Interviewer: We start with a 65-residue minibinder against an Actinomycetes activator of HSP90 ATPase, possibly one domain of it.

Target: MNHPARVEESILVTASAESAYRAVSNVRRMGEWSPECVGVWSRSQRFEPGTRFIGWNRKRVWFWFTSCTVVRAEHARDFAFTVSTFGMPVALWGYRFEEQDSGCLVTEYWEDLRTGRSAPAAKLLGLVFTGTPPKRRTAVNQEGMRATLARFKAVMERA

Starting design: NEEEKKKLIEEIKKKSKEFEKSSEEIFKKAQEDSDEESNKEVEKMIEEARKIFDEIKELAKKLLQ

Predicted complex (target, then binder):
């Protein structure tokens, strides 16, 4: 079994950690900076640990959705959620916020959760639904994370 | 064998397009209204999409045997 990949990317944003956290933890805004996200749906108005939401994604000709569950919501420090597809674990996505003199260092992190007995099927379905081969998943996600952070910086610094 | 694997791949692609279309319909419904009746309909549509996904998952398991 291959060890699951984990990557992080960071960017300095001229905003407070609280302001950046409030933006990220409002997952309904995810489409403002995530290149793939087209929208979010949830019955809940608050996003606390245990809150579930659905995210829709588009990449070129592929369009899909995933079930997400918030797993960390530590105000102004960390916000994270897991992604699954009908019970098959796919990924952990998270954001860390570190206040600095000149703003906030925002770190986006991703961890591949496609492990165990379901990993081969989850990886095949990932290729089918997103068009990304398993061996390219880490590099593709890392590029998308840089794009997300750059867009997030632009949004936060316009305010 | 290779011929059987190619047939499974084609079937997976067909079912995946059905799932994609279902996903687009659910998205449109979820964006139109947010009242309780609309939210319940979205949940029903998601459960129907689960059936398509389960078929794809079983096909994927056969392909990987």
């Amino acid at each position: 079994m291959n060890h699951p990949a984990r990557v992080e990317e960071s960017i300095l944003v001229t905003a407070s950690a609280e302001s950046a956290y409030r933006a990220v933890s409002n997952v309904r805004r995810m489409g403002e900076w995530s290149p793939e996200c087209v929208g979010v749906w949830s019955r809940s108005q608050r996003f606390e640990p245990g809150t579930r939401f659905i995210g829709w994604n588009r990449k070129r000709v592929w369009f899909w959705f995933t079930s997400c569950t918030v797993v960390r919501a530590e105000h102004a420090r960390d916000f994270a959620f897991t992604v699954s597809t009908f019970g098959m674990p796919v990924a952990l996505w998270g954001y860390r916020f570190e206040e600095q003199d000149s703003g906030c260092l925002v770190t986006e992190y991703w961890e591949d959760l496609r492990t165990g007995r379901s990993a081969p099927a989850a990886k095949l379905l990932g290729l089918v639904f997103t068009g990304t081969p398993p061996k390219r998943r880490t590099a593709v996600n890392q590029e998308g994370m840089r794009a997300t952070l750059a867009r997030f910086k632009a949004v936060m610094e316009r305010a | 064998n290779e011929e059987e694997k190619k047939k499974l791949i084609e079937e997976i692609k067909k079912k995946s397009k059905e799932f994609e279309k279902s996903s687009e319909e659910i998205f449109k419904k979820a964006q139109e209204d947010s009242d309780e009746e609309s939210n319940k309909e979205v949940e029903k549509m998601i459960e129907e999409a689960r059936k398509i996904f389960d078929e794809i998952k079983e096909l994927a398991k056969k392909l990987l045997q």

How does it sit?

Designer: Two helices lie across a largely aromatic surface. On the first, Phe19 and Phe27 reach target residues including Trp56, Phe63 and Phe65. The second runs from the target's Trp41 and Arg43, past Phe86 and Phe129, to Leu124. Every structure and binding verdict here is computed, not measured. Each candidate is built on the best design so far, the reference.

Interviewer: Would F27H+E43W bind more strongly or more weakly?

Designer: Far more weakly, by prediction. Binder Phe27 rests against target Val38, Trp56 and Phe63, while binder Glu43 forms a salt bridge with target Arg43. Tryptophan cannot supply that charge, but without a reliable pose, neither substitution can be singled out.

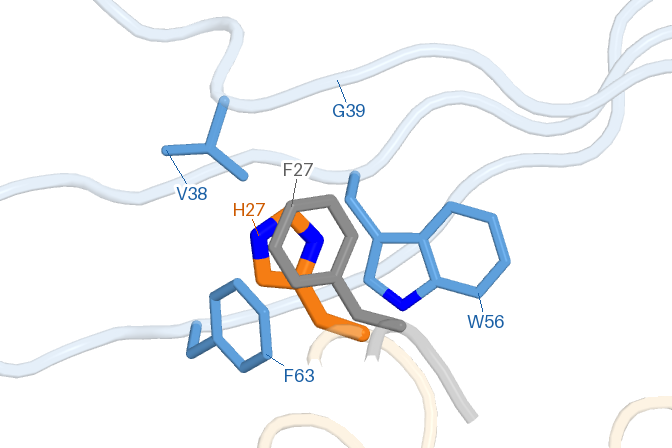
F27H beside target Val38, Trp56 and Phe63, with the old side chain gray, the new orange and target residues blue. Only one of the repeated predictions is pictured each time, with dashes for its possible hydrogen bonds; the text goes by what most predictions agree on, which may be fewer bonds.

Interviewer: How does I46H+A60V compare in affinity?

Designer: It is predicted to outperform the reference, and replaces it. On the second helix, His46 keeps isoleucine's contacts with target Ile54 and Phe86, trades Trp41 for Phe65, and hydrogen-bonds to Ser67. Binder Val60 nestles against target Ala121, Leu124 and Leu125, a patch alanine hardly reaches. Either gain could outweigh the packing lost elsewhere.

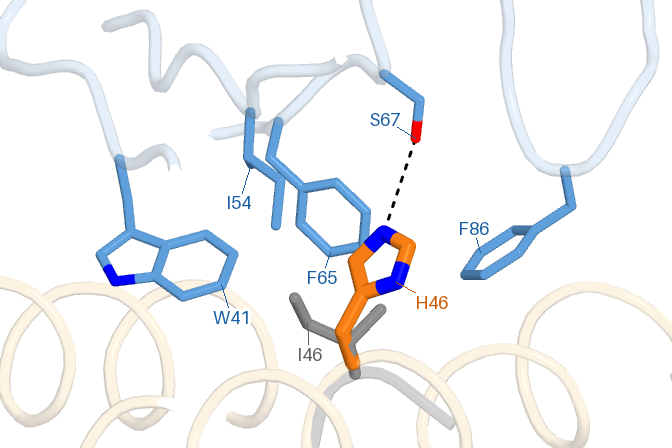
I46H among target Ile54, Phe65, Ser67 and Phe86.

Interviewer: Does V42G+F53N compromise recognition?

Designer: Yes, severely in the prediction, which finds no dependable pose. Binder Val42 touches target Trp41, and binder Phe53 fits among target Thr85, Phe86, Leu125 and Phe129. Glycine may loosen the helix, and polar asparagine probably suits that greasy patch poorly.

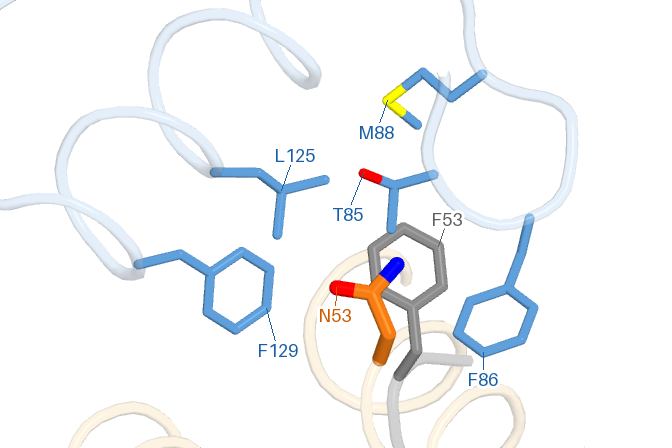
F53N, laid onto the earlier pose, near target Phe86, Leu125 and Phe129.

Interviewer: Is E10K+E43D a stronger or weaker candidate?

Designer: Much weaker, the model suggests, and its placement is uncertain. Binder Glu10 has no steady contact, whereas Glu43 meets the target's Trp41 and Arg43. Aspartate keeps the charge but may lack the reach, though the charge reversal at position 10 could also matter.

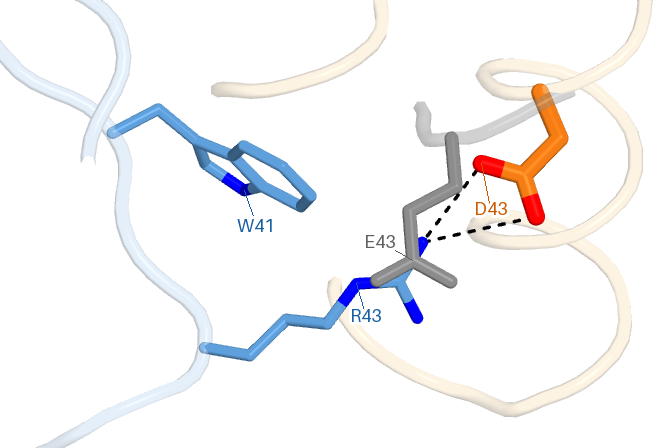
E43D beside target Trp41 and Arg43.

Interviewer: Where does S16Y+F27H stand against the reference?

Designer: Its predicted binding falls far short. Binder Ser16 only grazes target Val128 and Phe129, so tyrosine adds bulk at the interface just as position 27 turns more polar. With no trustworthy pose, the cause stays open.

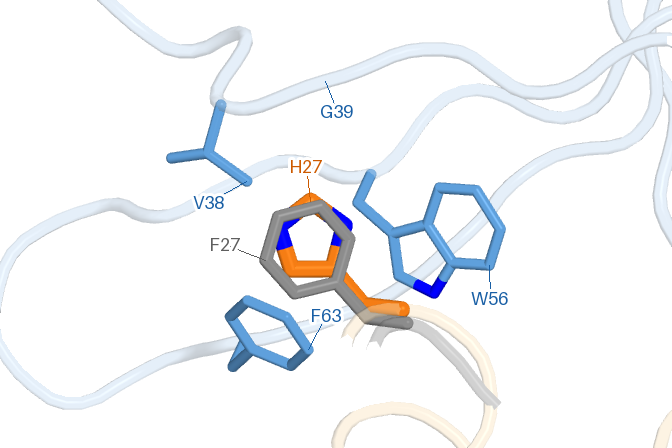
F27H, laid onto the earlier pose, near target Val38, Trp56 and Phe63.

Interviewer: Does recognition suffer with E20K+F27H?

Designer: No, predicted recognition is about the same, and the reference stays. Binder Lys20 hydrogen-bonds to the backbone of target Val61, where glutamate uses that of Phe63. Binder His27 keeps target Trp56 and Phe63 but loses Val38, so histidine can be accommodated here.

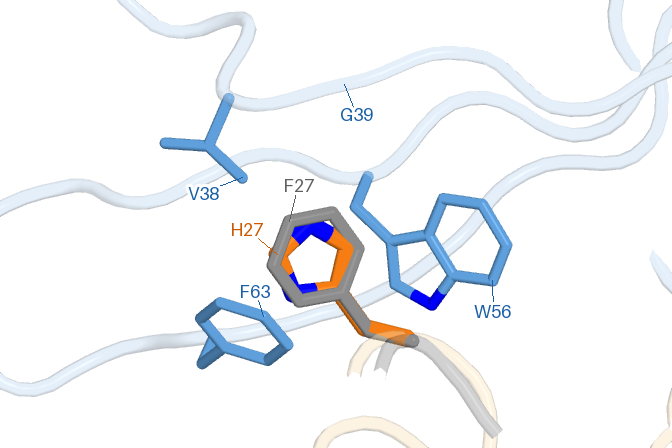
F27H with target Val38, Trp56 and Phe63.

Interviewer: Would V42A+F53T strengthen or weaken binding?

Designer: Weaken it greatly, by the computation, with no settled pose. Both side chains shrink, plausibly uncovering target Trp41 and the patch around Phe129. Threonine is also a poor helix former.

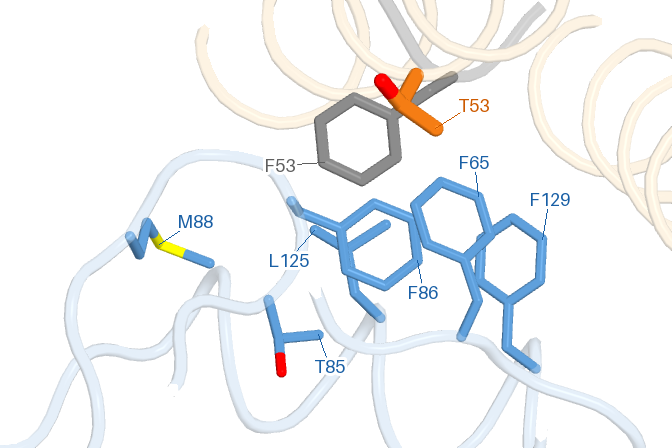
F53T among target Phe86, Leu125 and Phe129.

Interviewer: How does the affinity of E24Q+F27L compare?

Designer: It is expected to fall well below the reference. Binder Glu24 and Phe27 both lean on target Phe63. Leucine is hydrophobic but lacks a flat ring, which may matter beside these aromatics, although there is no reliable structure to confirm it.

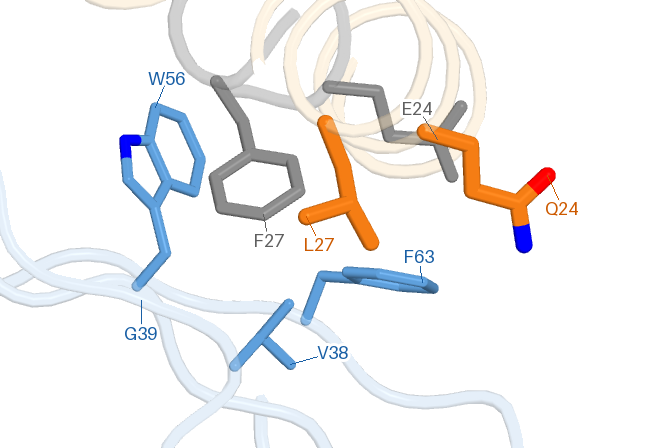
E24Q+F27L near target Val38, Trp56 and Phe63.

Interviewer: Does F27L+R50K impair recognition?

Designer: Yes, predicted recognition drops sharply, leaving no clear pose. Binder Arg50 lies against target Phe86, and lysine may do that less well. Leu27 appearing in another large loss makes it a suspect, without isolating it.

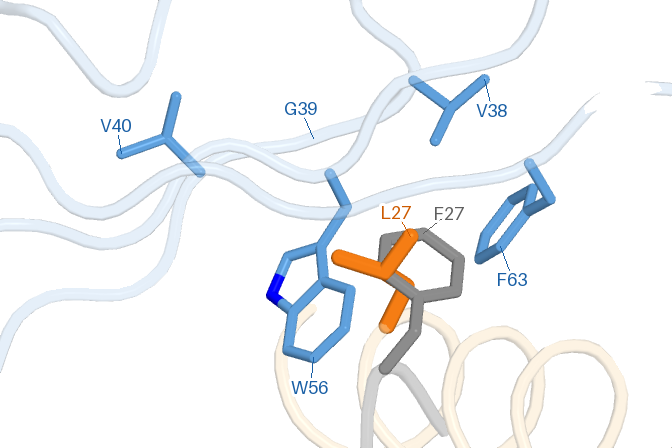
F27L beside target Val38, Trp56 and Phe63.

Interviewer: Stronger or weaker with S23K+F53L?

Designer: Far weaker in the model, which cannot place it securely. Small binder Ser23 sits against target Trp56, Phe63 and Phe65, where lysine probably lacks room. Leucine also takes the aromatic ring from binder position 53.

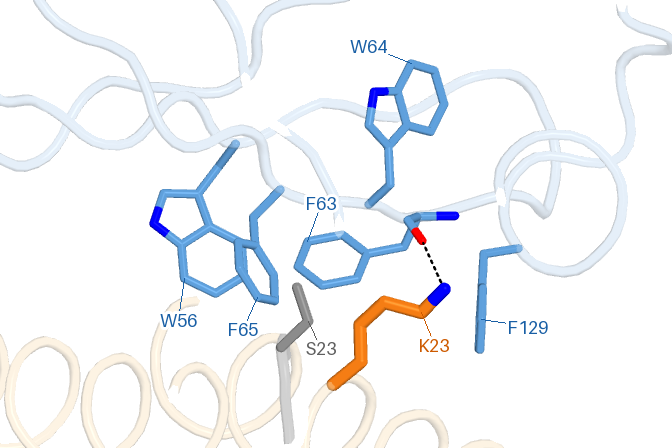
S23K among target Trp56, Phe63 and Phe65.

Interviewer: How does A49I+K57Y measure up?

Designer: It falls short in predicted affinity. Binder Ile49 gains firmer contact with target Phe65, while binder Tyr57 keeps target Met88 but exchanges Leu125 for Ala121. The hydrogen bond from binder His46 to target Ser67 disappears, so the added bulk may disturb a neighbouring fit.

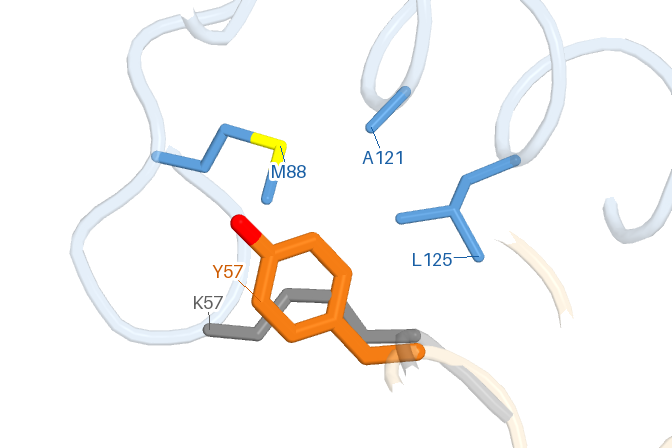
K57Y near target Met88, Ala121 and Leu125.

Interviewer: Does F19Y+E20K compromise recognition?

Designer: No, predicted recognition improves, and this becomes the reference. Binder Tyr19 retains the ring contacts with target Phe65, Phe86 and Phe129. Lysine again shifts position 20's hydrogen bond to the target's Val61 backbone, and binder Ile26 regains target Phe65. The new hydroxyl shows no target partner, so the contacts explain the gain only partly.

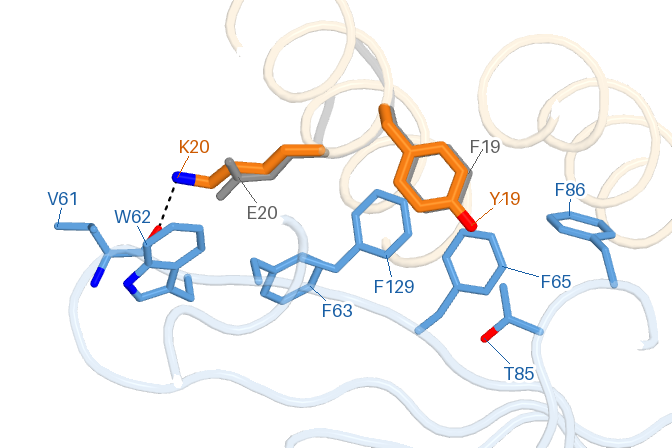
F19Y+E20K with target Val61, Phe63, Phe65, Phe86 and Phe129.

Interviewer: Would S23A+Q31M be stronger or weaker?

Designer: Stronger, the prediction says, and both carry forward. Binder Ala23 keeps serine's backbone hydrogen bond to target Trp56 and its packing against Phe63 and Phe65. Binder Met31 merely brushes target Val40, as glutamine does, plus Trp41 and Trp56. Contacts change little, though alanine's preference for helices and nonpolar surroundings may help.

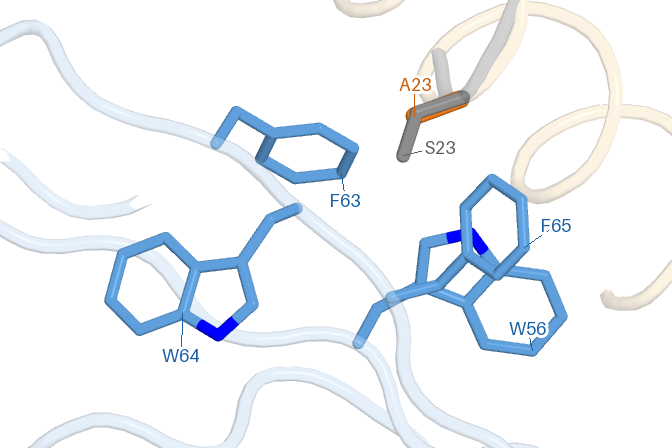
S23A beside target Trp56, Phe63 and Phe65.

Interviewer: How does F27H+K61L compare with that reference?

Designer: It matches closely in predicted affinity and is not adopted. Binder His27 preserves phenylalanine's packing partners and hydrogen-bonds to the target's Val38 backbone, perhaps offsetting its greater polarity. Binder position 61 goes from no steady contact to skimming target Ala121.

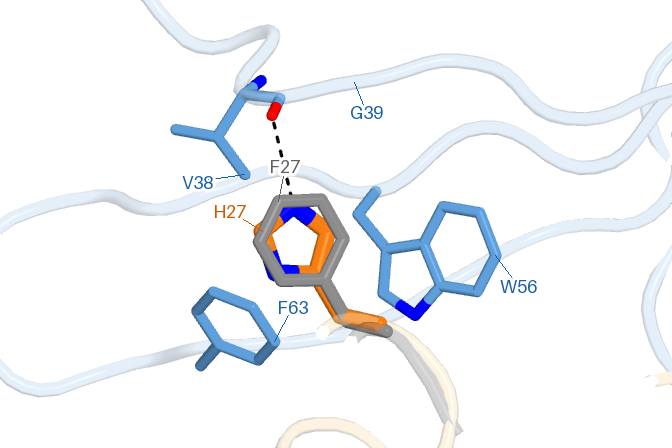
F27H against target Val38, Trp56 and Phe63.

Interviewer: Does S16Y+E24Q hurt recognition?

Designer: No, modelled recognition is essentially unaffected, so the reference stands. Binder Tyr16 reaches target Trp62, Val128 and Phe129 and hydrogen-bonds to the backbones of Phe63 and Phe129. Binder Gln24 still touches target Phe63. Other contacts appear too, but binder Tyr19 loses target Phe86 and binder Val60 loses target Ala121, so gains and losses may cancel.

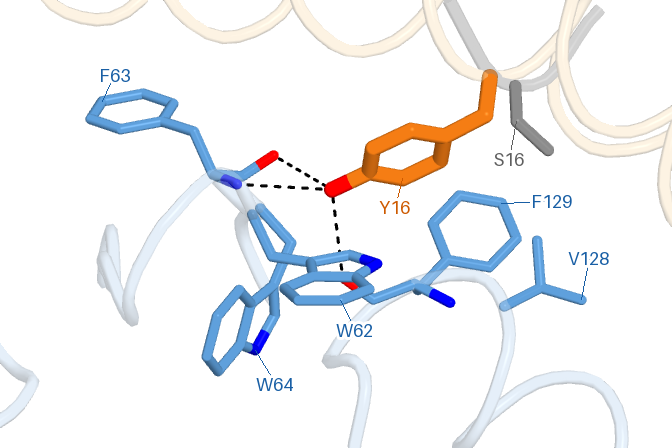
S16Y among target Trp62, Phe63, Val128 and Phe129.

Interviewer: Is F27H+D33G stronger or weaker?

Designer: Neither; it is predicted to be equivalent and is not kept. Binder His27 again holds the ring's contacts and bonds to the target's Val38 backbone. Position 33, in the binder's loop, makes no steady target contact as either residue.

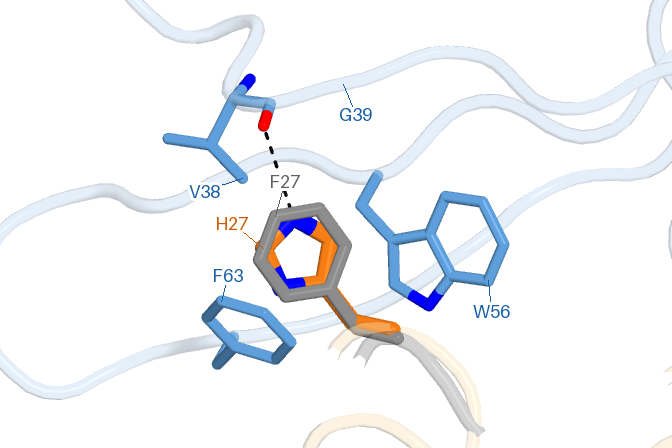
F27H near target Val38, Trp56 and Phe63.

Interviewer: How does V42A+I56L compare in affinity?

Designer: It falls far short by prediction, without a credible pose. Binder Val42 meets target Trp41, and binder Ile56 meets target Phe129. Every candidate that shrinks Val42 fares badly, suggesting its packing matters, but leucine's different branching could contribute.

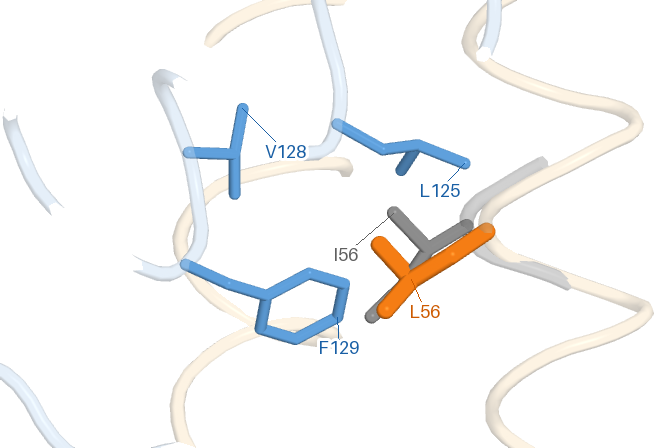
I56L beside target Leu125, Val128 and Phe129.

Interviewer: Which design is best overall?

Designer: The one carrying F19Y+E20K+S23A+Q31M+I46H+A60V. It is predicted to bind far better than the start, with a confidently modelled interface.

Its sequence: NEEEKKKLIEEIKKKSKEYKKSAEEIFKKAMEDSDEESNKEVEKMHEEARKIFDEIKELVKKLLQ

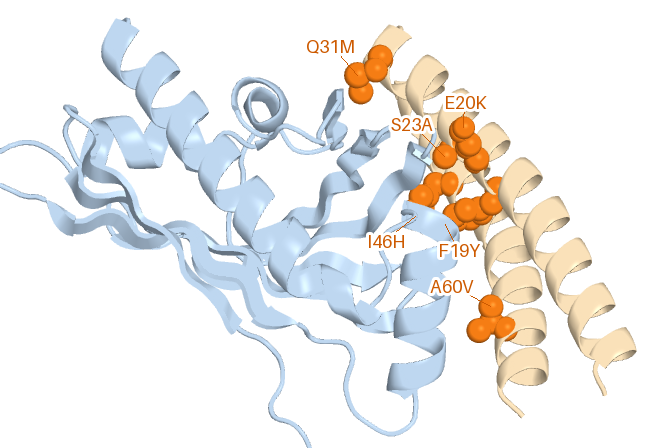
The final complex, with the target pale blue, the binder pale orange and side chains that differ from the start as orange spheres.

Interviewer: What does this target want from a binder?

Designer: The predictions favor rings against its aromatic surface: binder Tyr19, Phe53, and phenylalanine at 27, where histidine serves in some combinations. They favor a small residue at 23 and branched hydrophobic ones at 42, 56 and 60. The favored polar links join binder Lys20 to the target's Val61 backbone, binder Glu43 to target Arg43, and binder His46 to target Ser67.

They disfavor shrinking binder positions 42 or 53, leucine at 27, lysine at 23, aspartate or tryptophan at 43, and adding bulk at 49 and 57 together. Because the substitutions come in pairs, each single-position preference remains an inference.